Engineer: The target is a TonB C-terminal domain-containing protein from Sphingomonas: MIALLLAPLAAAGMTAPAPPSTSVGLHQWRQLAGKRLRADKVVEDSRCPMNARCVWAGRTTVKVTLRDGARSRTANVTLGEAIPFAGGRLALVSVSPERMAGAQPRRPAPYRFTFQFRRD

The starting nanobody, numbered sequentially along its chain, is: EVQLVESGGGLVQAGGFLRLSCELRGSTIIGYIIAWFRQAPGKEREFVAGMNVFPLYAEFVKGRFTISRDNAKSTVYLQMSSLKPEDTAIYFCARSDVSGDSTDPADYDYWGRGTQVTVSS

Structure prediction before any mutation:
């Protein structure tokens, strides 16, 4: 039996670990880096529809409830930005679905929000 | 139509620096990971650095490169310092429509044409 060890390393260009992330729907709780996070509501979603042209990119802002142990607070987090929280920064890094101009689907896909946390 | 336009490449001596720019036209960078890949002759494209809100770097970068972004200009930068001859490559920027950090070129949907970086000894 030829046991040619393939070099286990396709790892040229290995990256450092990505910051912890989680995806959450509206009204759902998720853990992120030992903290708990709930997406409470969409305050604004004025993103440019992917099938249109706009003079500005728009904005998505989500109100969240954040828990760190016994401490709880609410905050607004805007897509592409981060807020201070629990000795680090909490970022909203993506929102699905994309917006579409024109006729609305009968059953629109529910929101999913992806958050990342980076300690200071 | 989404287009990625790289600039800032050139010839530089070892130990030097360059700043690469990637402008997205026809789209925002907000809510997407924008990444730099590089390809030397005869080699596969390899991840260099990527950014949505927080940066991610390939291990070989070792603090020599810094990725940053300017949302208002829809532009992502790669500040390269302490350049070495082995950094010689075509540098491409790319955008993924899927969420999550990925170093696999197959996960990227839009690509620029690339900008040449040549580091002489």
């Amino acid at each position: 039996m030829i046991a040619l060890l393939l070099a286990p390393l396709a790892a040229a260009g290995m990256t450092a670990p990505a910051p912890p992330s989680t995806s959450v729907g509206l009204h759902q709780w998720r853990q992120l880096a030992g903290k708990r996070l709930r997406a409470d509501k969409v305050v604004e979603d004025s993103r440019c529809p992917m099938n249109a042209r706009c003079v500005w990119a728009g904005r998505t802002t989500v109100k969240v409830t954040l828990r760190d142990g016994a401490r709880s607070r609410t905050a607004n987090v805007t897509l592409g930005e981060a807020i201070p929280f629990a000795g680090g920064r909490l970022a909203l890094v993506s929102v699905s679905p994309e917006r579409m101009a024109g006729a609305q689907p009968r059953r629109p896909a529910p929101y999913r929000f992806t958050f990342q946390f980076r300690r200071d | 139509e989404v287009q990625l336009v790289e600039s800032g490449g050139g010839l530089v001596q070892a130990g030097g620096f360059l700043r690469l720019s990637c402008e997205l036209r026809g789209s925002t960078i907000i809510g997407y990971i924008i990444a730099w890949f590089r390809q030397a002759p005869g080699k596969e494209r390899e991840f260099v650095a990527g950014m949505n809100v927080f940066p991610l770097y390939a291990e070989f970068v070792k603090g020599r490169f810094t990725i940053s972004r300017d949302n208002a200009k829809s532009t992502v930068y790669l500040q390269m310092s302490s350049l070495k001859p082995e950094d010689t490559a075509i540098y491409f920027c790319a955008r993924s429509d899927v969420s999550g950090d990925s170093t696999d070129p197959a996960d990227y949907d839009y690509w620029g044409r690339g900008t040449q970086v040549t580091v002489s000894s």

Analyst: All structures and binding effects here are computed predictions, not measurements.

Engineer: The first round is F54H/Y57R/D101Q. In the binder's CDR2, F54 nestles among target P19, R89, A91, Q116 and R118, and Y57 makes a backbone hydrogen bond with target A16. In CDR3, D101 touches target A18 and hydrogen-bonds to Q116. Could these substitutions cost the binder some grip?

Analyst: Yes, the predicted grip loosens greatly, and no reliable binding arrangement emerges. Histidine is smaller and more polar than phenylalanine and may fill that site poorly, but any of the three substitutions could be responsible.

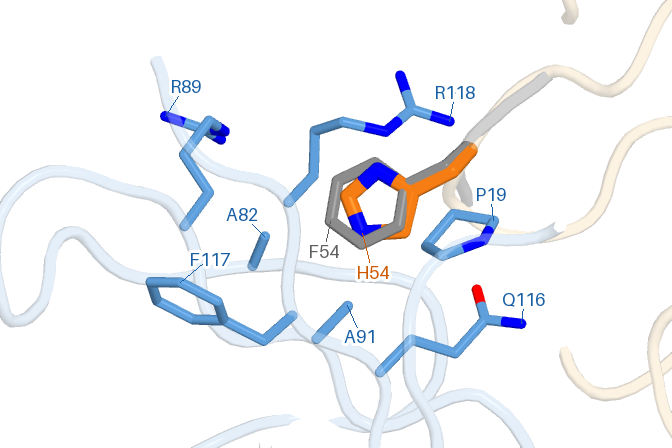
F54H overlaid on the earlier pose near target P19, R89 and R118, with the old side chain gray, the new one orange and target residues blue. Throughout, dashed lines are the polar contacts of just the one model drawn; only those that persist from model to model count as bonds in the text.

Engineer: Back on the starting design, CDR2's L56 rests against target T15. Is L56P harmful or helpful?

Analyst: Very harmful in the prediction, with the binder's placement becoming uncertain. Proline restricts the backbone and removes its amide hydrogen, which could distort the stretch of CDR2 that pairs with the target's backbone.

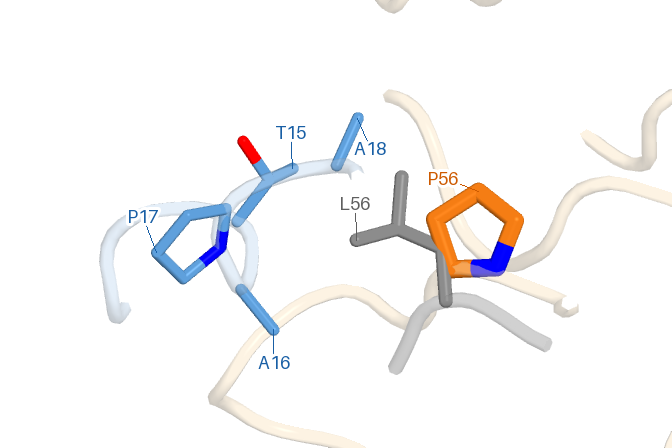
L56P beside target T15, A16, P17 and A18.

Engineer: CDR1's I30 leans on target L79, and CDR2's V53 on target G80, A91 and V93. Is I30L/V53A bad news for binding?

Analyst: Yes, predicted binding is far worse, with no dependable model of the complex. Alanine may leave a gap against that nonpolar patch, while leucine branches differently from isoleucine. Their effects can't be separated.

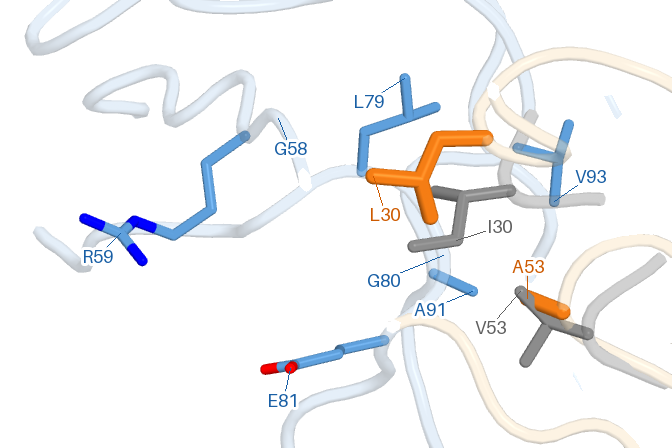
V53A and I30L near target L79, G80, A91 and V93.

Engineer: Binder Y57 pairs backbones with target A16, while its CDR2 neighbor E59 does so with target M14 and also lies against it. How does binding shift, if at all, with Y57F/E59D?

Analyst: Predicted binding hardly shifts, so the starting design stays. F57 only grazes A16, D59 rests on target T15, and binder T103 picks up M14. Both backbone bonds disappear, so this target segment seems able to settle in more than one way.

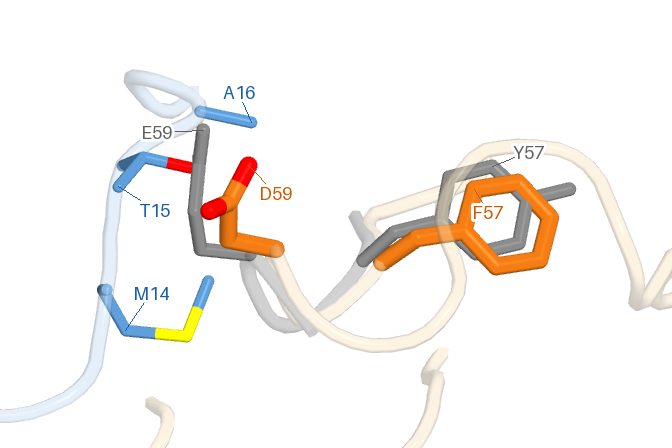
E59D and Y57F alongside target M14, T15 and A16.

Engineer: CDR1's G31 just brushes target L79, V93 and S94, and F54 occupies its site by target P19 and R118. Would G31S/F54L be a step backward?

Analyst: Yes, modelled binding worsens sharply, and the docking is unreliable. Leucine is hydrophobic but lacks a flat ring to lay against proline and arginine. Serine could also crowd the space at 31.

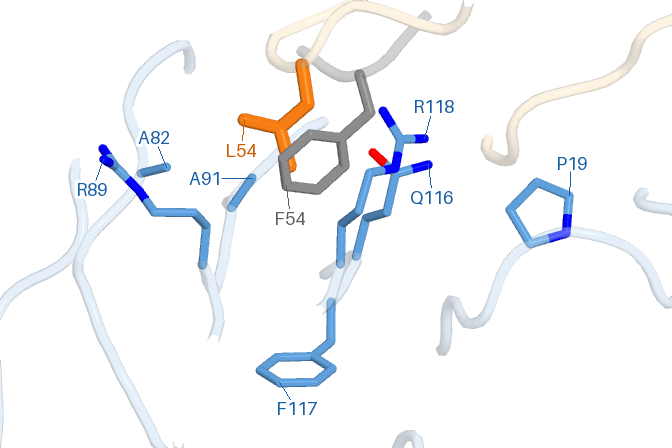
F54L among target P19, R89, A91, Q116 and R118.

Engineer: In CDR3, D97 has no lasting target contact, and S99 skims target S94 and T114. Could D97T/S99P weaken the grip?

Analyst: No, the predicted grip tightens, and this becomes the best design so far. P99 sits against T114, while T97 stays out of contact. Proline may stiffen the loop in a useful shape while adding nonpolar surface, though losing the charge at 97 could also contribute.

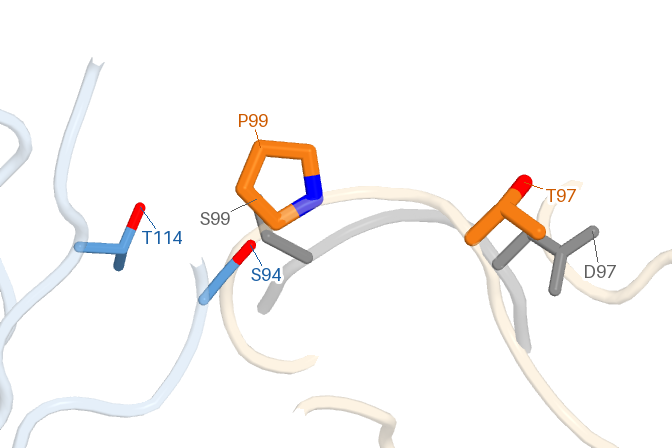
S99P and D97T with target S94 and T114.

Engineer: On that design, CDR1's Y32 hydrogen-bonds to target E98, and binder Y57 now lies against target T15. Does Y32I/Y57H harm or help the complex?

Analyst: It is predicted to harm it, so we drop both. I32 loses touch with the target, and H57 meets T15 and A16 only lightly. Isoleucine's side chain cannot hydrogen-bond to glutamate, a plausible cost, although the looser fit at 57 may matter too.

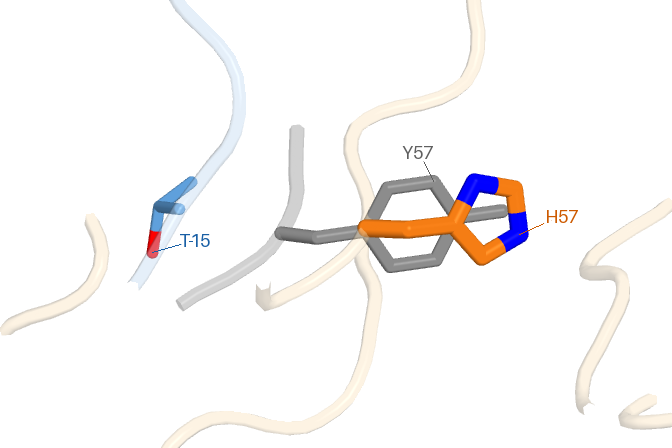
Y57H next to target T15.

Engineer: Take the same hydrogen bond between binder Y32 and target E98. Is Y32R alone bad news?

Analyst: Neither good nor bad in the prediction, and it isn't kept. R32 forms a salt bridge with E98. The charges complement each other, but shedding water and restraining a flexible arginine may cancel any advantage over tyrosine.

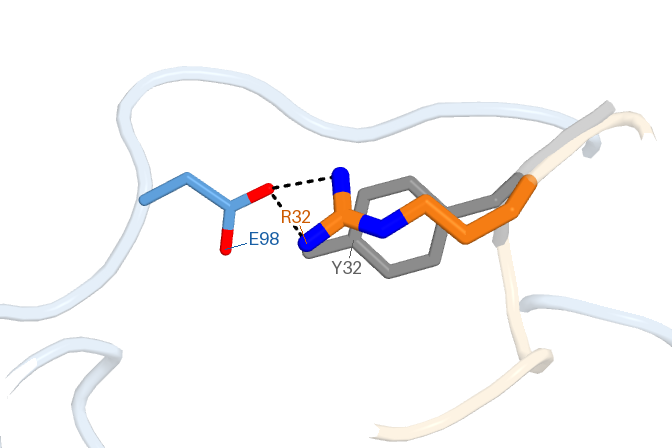
Y32R with target E98.

Engineer: Binder G31 still sits lightly by target L79, V93 and S94, and F54 by target P19, R89 and R118. Which way does binding move with G31M/F54Q?

Analyst: Steeply downward, by prediction, and no trustworthy pose remains. Methionine may need more room than glycine leaves, and glutamine replaces a broad ring with a flexible polar chain. Either could be the cause.

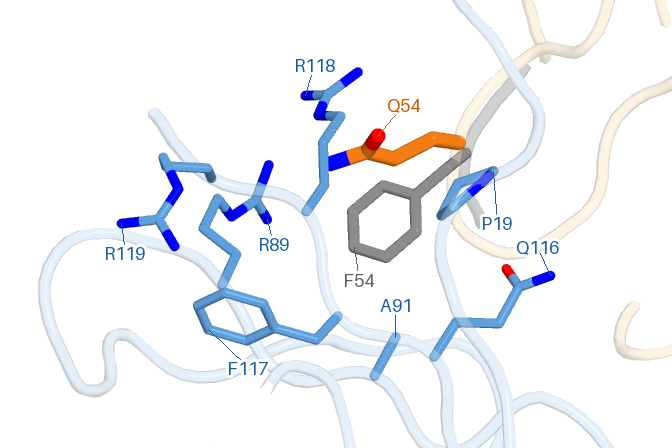
F54Q overlaid on the earlier pose near target P19, R89, Q116 and R118.

Engineer: In CDR2, N52 touches target V93 and hydrogen-bonds to its backbone, F54 fills its usual site, and A58 grazes target T15. Would N52V/F54N/A58Q set the binder back?

Analyst: Yes, a long way in predicted binding, with the complex left ill-defined. Valine cannot make the side-chain hydrogen bond, and asparagine covers much less surface than phenylalanine. The bulkier Q58 is also a suspect.

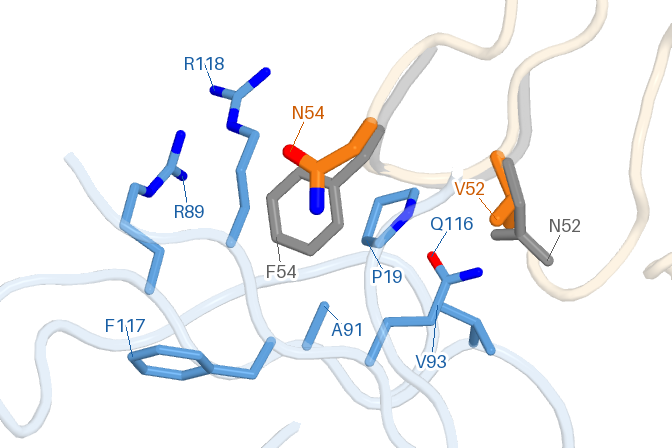
F54N and N52V overlaid on the earlier pose near target P19, R89, V93 and R118.

Engineer: Again binder N52 holds target V93, and F54 lies against target R89 and R118, among others. Could N52Y/F54D cost some grip?

Analyst: Yes, the computed grip is far looser, and the binder finds no convincing position. Aspartate might seem suited to those arginines, but any attraction fails to rescue this pair. The site may need a ring's surface, or tyrosine may be too large at 52.

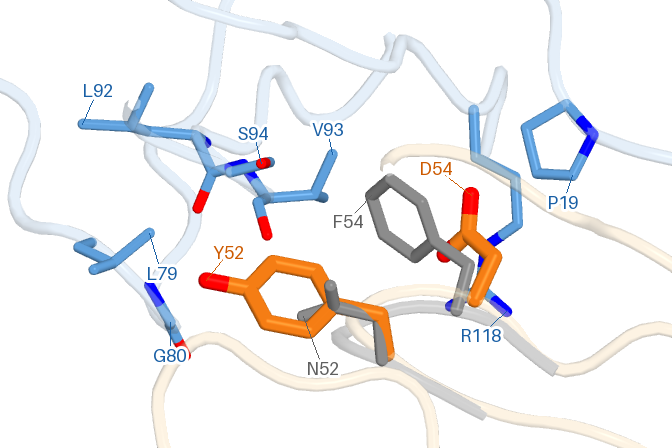
F54D and N52Y overlaid on the earlier pose near target P19, L79, V93 and R118.

Engineer: Binder G31 skirts target L79, V93 and S94, and L56 now contacts target A18. Is G31I/L56Q harmful or helpful?

Analyst: Severely harmful to predicted binding, with no credible arrangement. Every replacement of G31 has accompanied a large loss, hinting at tight space or a backbone shape that needs glycine, but none came alone. Here glutamine also takes away a hydrophobic side chain at 56.

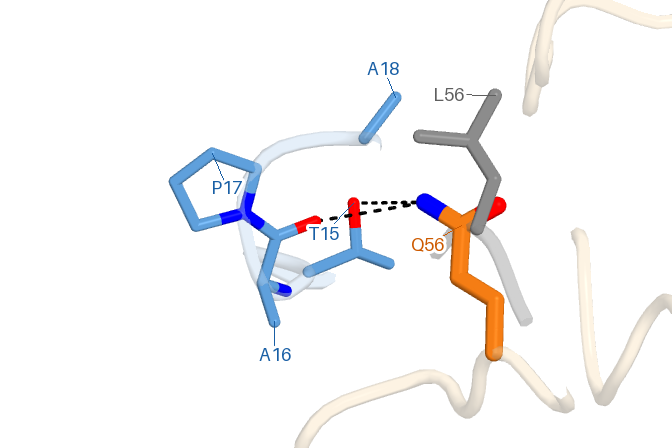
L56Q beside target T15, A16, P17 and A18.

Engineer: CDR3's G100 makes no consistent contact with the target. Is G100V bad news?

Analyst: No, it's good news in the prediction, and it joins D97T/S99P in the best design so far. V100 lightly touches target S21, T114 and Q116. Such faint contacts explain little, so the branched valine may help by limiting the loop's flexibility.

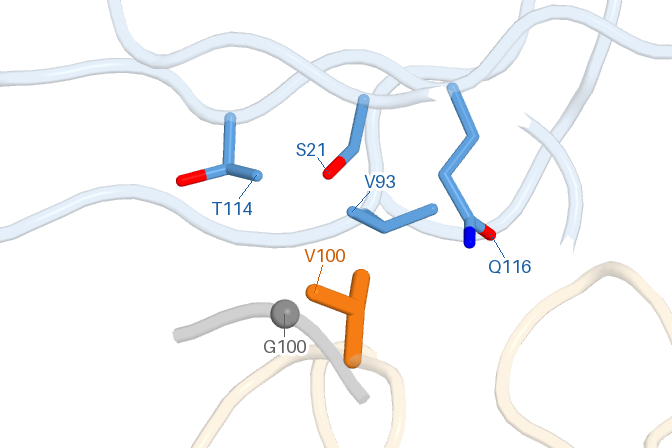
G100V near target S21, V93, T114 and Q116.

Engineer: On this design, binder N52 bonds to target V93, P99 rests on target T114, and D101 on target A18. How does binding shift with N52Y/P99S/D101L?

Analyst: Predicted binding falls a long way, and the pose is undetermined. N52Y again features in a large loss, consistent with crowding near V93. However, undoing the proline and removing the charge at 101 could also hurt.

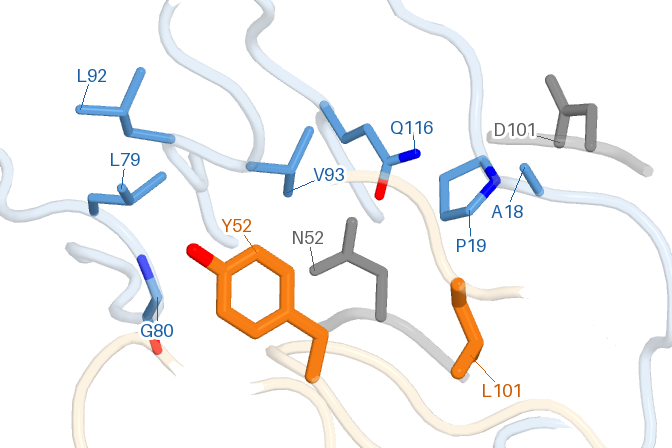
N52Y and D101L near target A18, P19, V93 and Q116.

Engineer: Binder Y32 still hydrogen-bonds to target E98. With V100 in place, would Y32R be a step backward?

Analyst: No, in the prediction it's more like standing still, so tyrosine stays. The salt bridge with E98 returns. Elsewhere, binder L56 meets target M14, and the backbones of Y57 and A58 hydrogen-bond to target T15. Extra contacts evidently need not improve predicted binding.

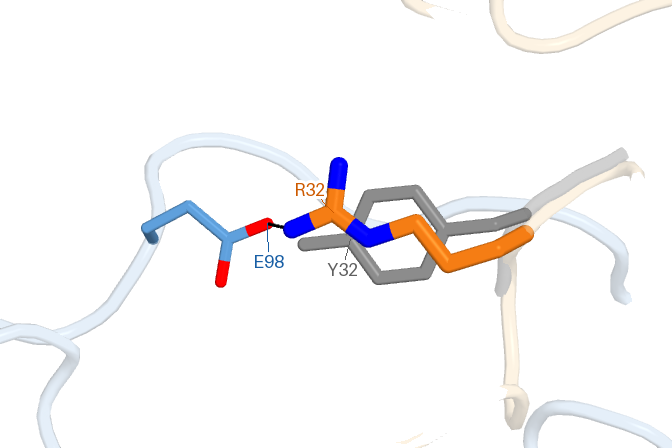
Y32R facing target E98.

Engineer: In CDR1, T28 touches target A57 and I30 touches target L79, while CDR3's D101 lies against target A18. Could T28N/I30P/D101Y loosen the grip?

Analyst: Yes, the modelled grip loosens, and these are discarded. N28 leaves A57 and just brushes target C48, while P30 keeps L79. Y101 reaches target A18 and P19, and binder R69 gains a hydrogen bond to the backbone of target G80. Perhaps a reshaped CDR1 outweighs those gains, but the contacts don't settle it.

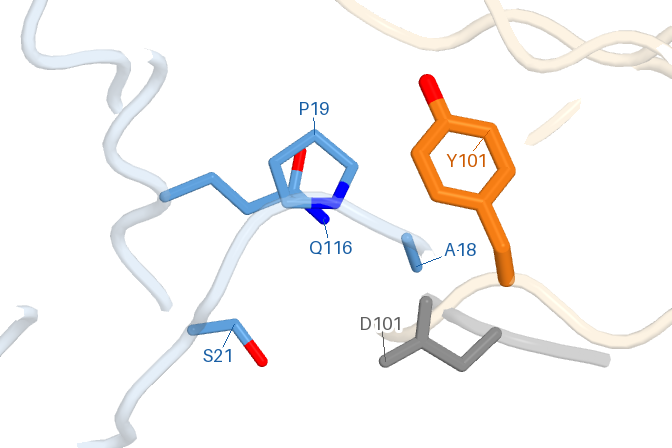
D101Y near target A18, P19, S21 and Q116.

Engineer: Binder Y32 has its bond to target E98, whereas I33 in CDR1 and V98 in CDR3 make no stable target contact. Is Y32R/I33L/V98I harmful or helpful?

Analyst: Helpful, according to the prediction, and all three enter the best design so far. R32 forms its salt bridge with E98, while L33 and I98 stay off the target. Since Y32R alone was neutral, the gain probably involves one or both of the others, perhaps through internal packing that supports the loops.

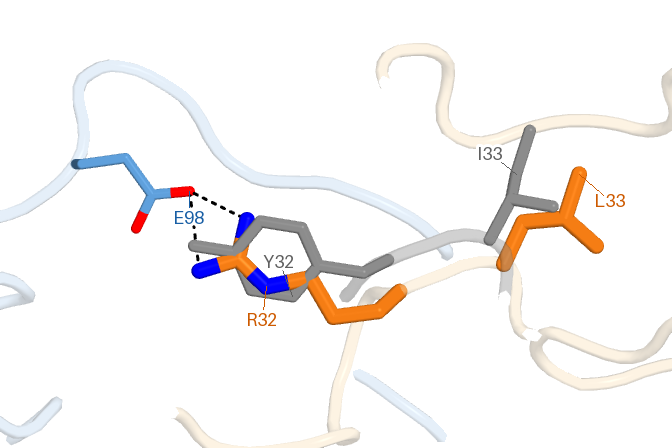
Y32R and I33L with target E98.

Engineer: Binder N52 still grips target V93. E59 now pairs backbones with target G13 and lies against G13 and T15, and P99 contacts target S94 and T114. Is N52M/E59H/P99L bad news?

Analyst: Yes, predicted binding is much worse, with no well-defined complex. Methionine cannot replace asparagine's hydrogen bond, leucine lacks proline's rigidity, and histidine may fit poorly by G13. Blame can't be assigned to any one.

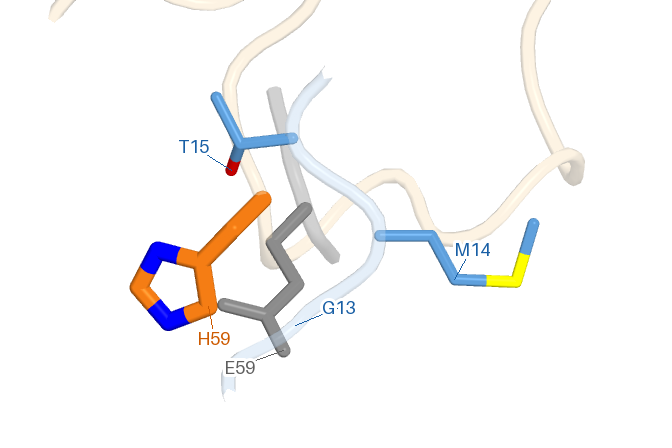
E59H alongside target G13, M14 and T15.

Engineer: Which design is best overall?

Analyst: The one carrying Y32R/I33L/D97T/V98I/S99P/G100V. It is predicted to bind far better than the start, with a confidently modelled interface: EVQLVESGGGLVQAGGFLRLSCELRGSTIIGRLIAWFRQAPGKEREFVAGMNVFPLYAEFVKGRFTISRDNAKSTVYLQMSSLKPEDTAIYFCARSTIPVDSTDPADYDYWGRGTQVTVSS

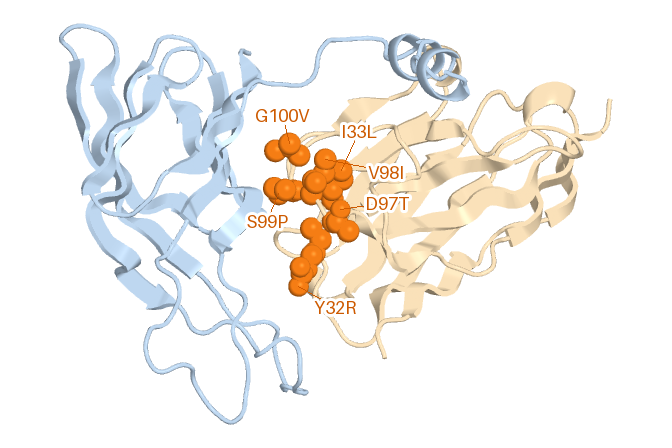
The whole final complex, with the target pale blue, the binder pale orange and side chains that differ from the start as orange spheres.

Engineer: What does this target want from a binder?

Analyst: The predictions favor leaving the core of CDR2 intact: a small hydrogen-bonding N52 at the backbone of target V93, a branched hydrophobic V53 on target G80, A91 and V93, and an aromatic F54 among target P19, R89, A91, Q116 and R118. Every variant altering these fares far worse, though always with other substitutions present. Leucine suits 56, beside target M14, and proline there should be avoided. Binder 57 and 59 follow the backbone of target G13 to T15 and tolerate the conservative Y57F/E59D.

In CDR1, the predictions favor keeping T28 by target A57, hydrophobic I30 on target L79, and glycine at 31. Position 32 does well with a partner for target E98, either tyrosine or arginine.

The predicted gains all involve CDR3, where P99 lies on target S94 and T114, V100 outperforms glycine, and D101 is retained against target A18 and Q116. T97, I98 and CDR1's L33 come with improvements despite making no lasting target contact. Overall, the predictions favor preserving the close-fitting CDR2 contacts and tuning the neighboring loops, probably toward firmer shapes.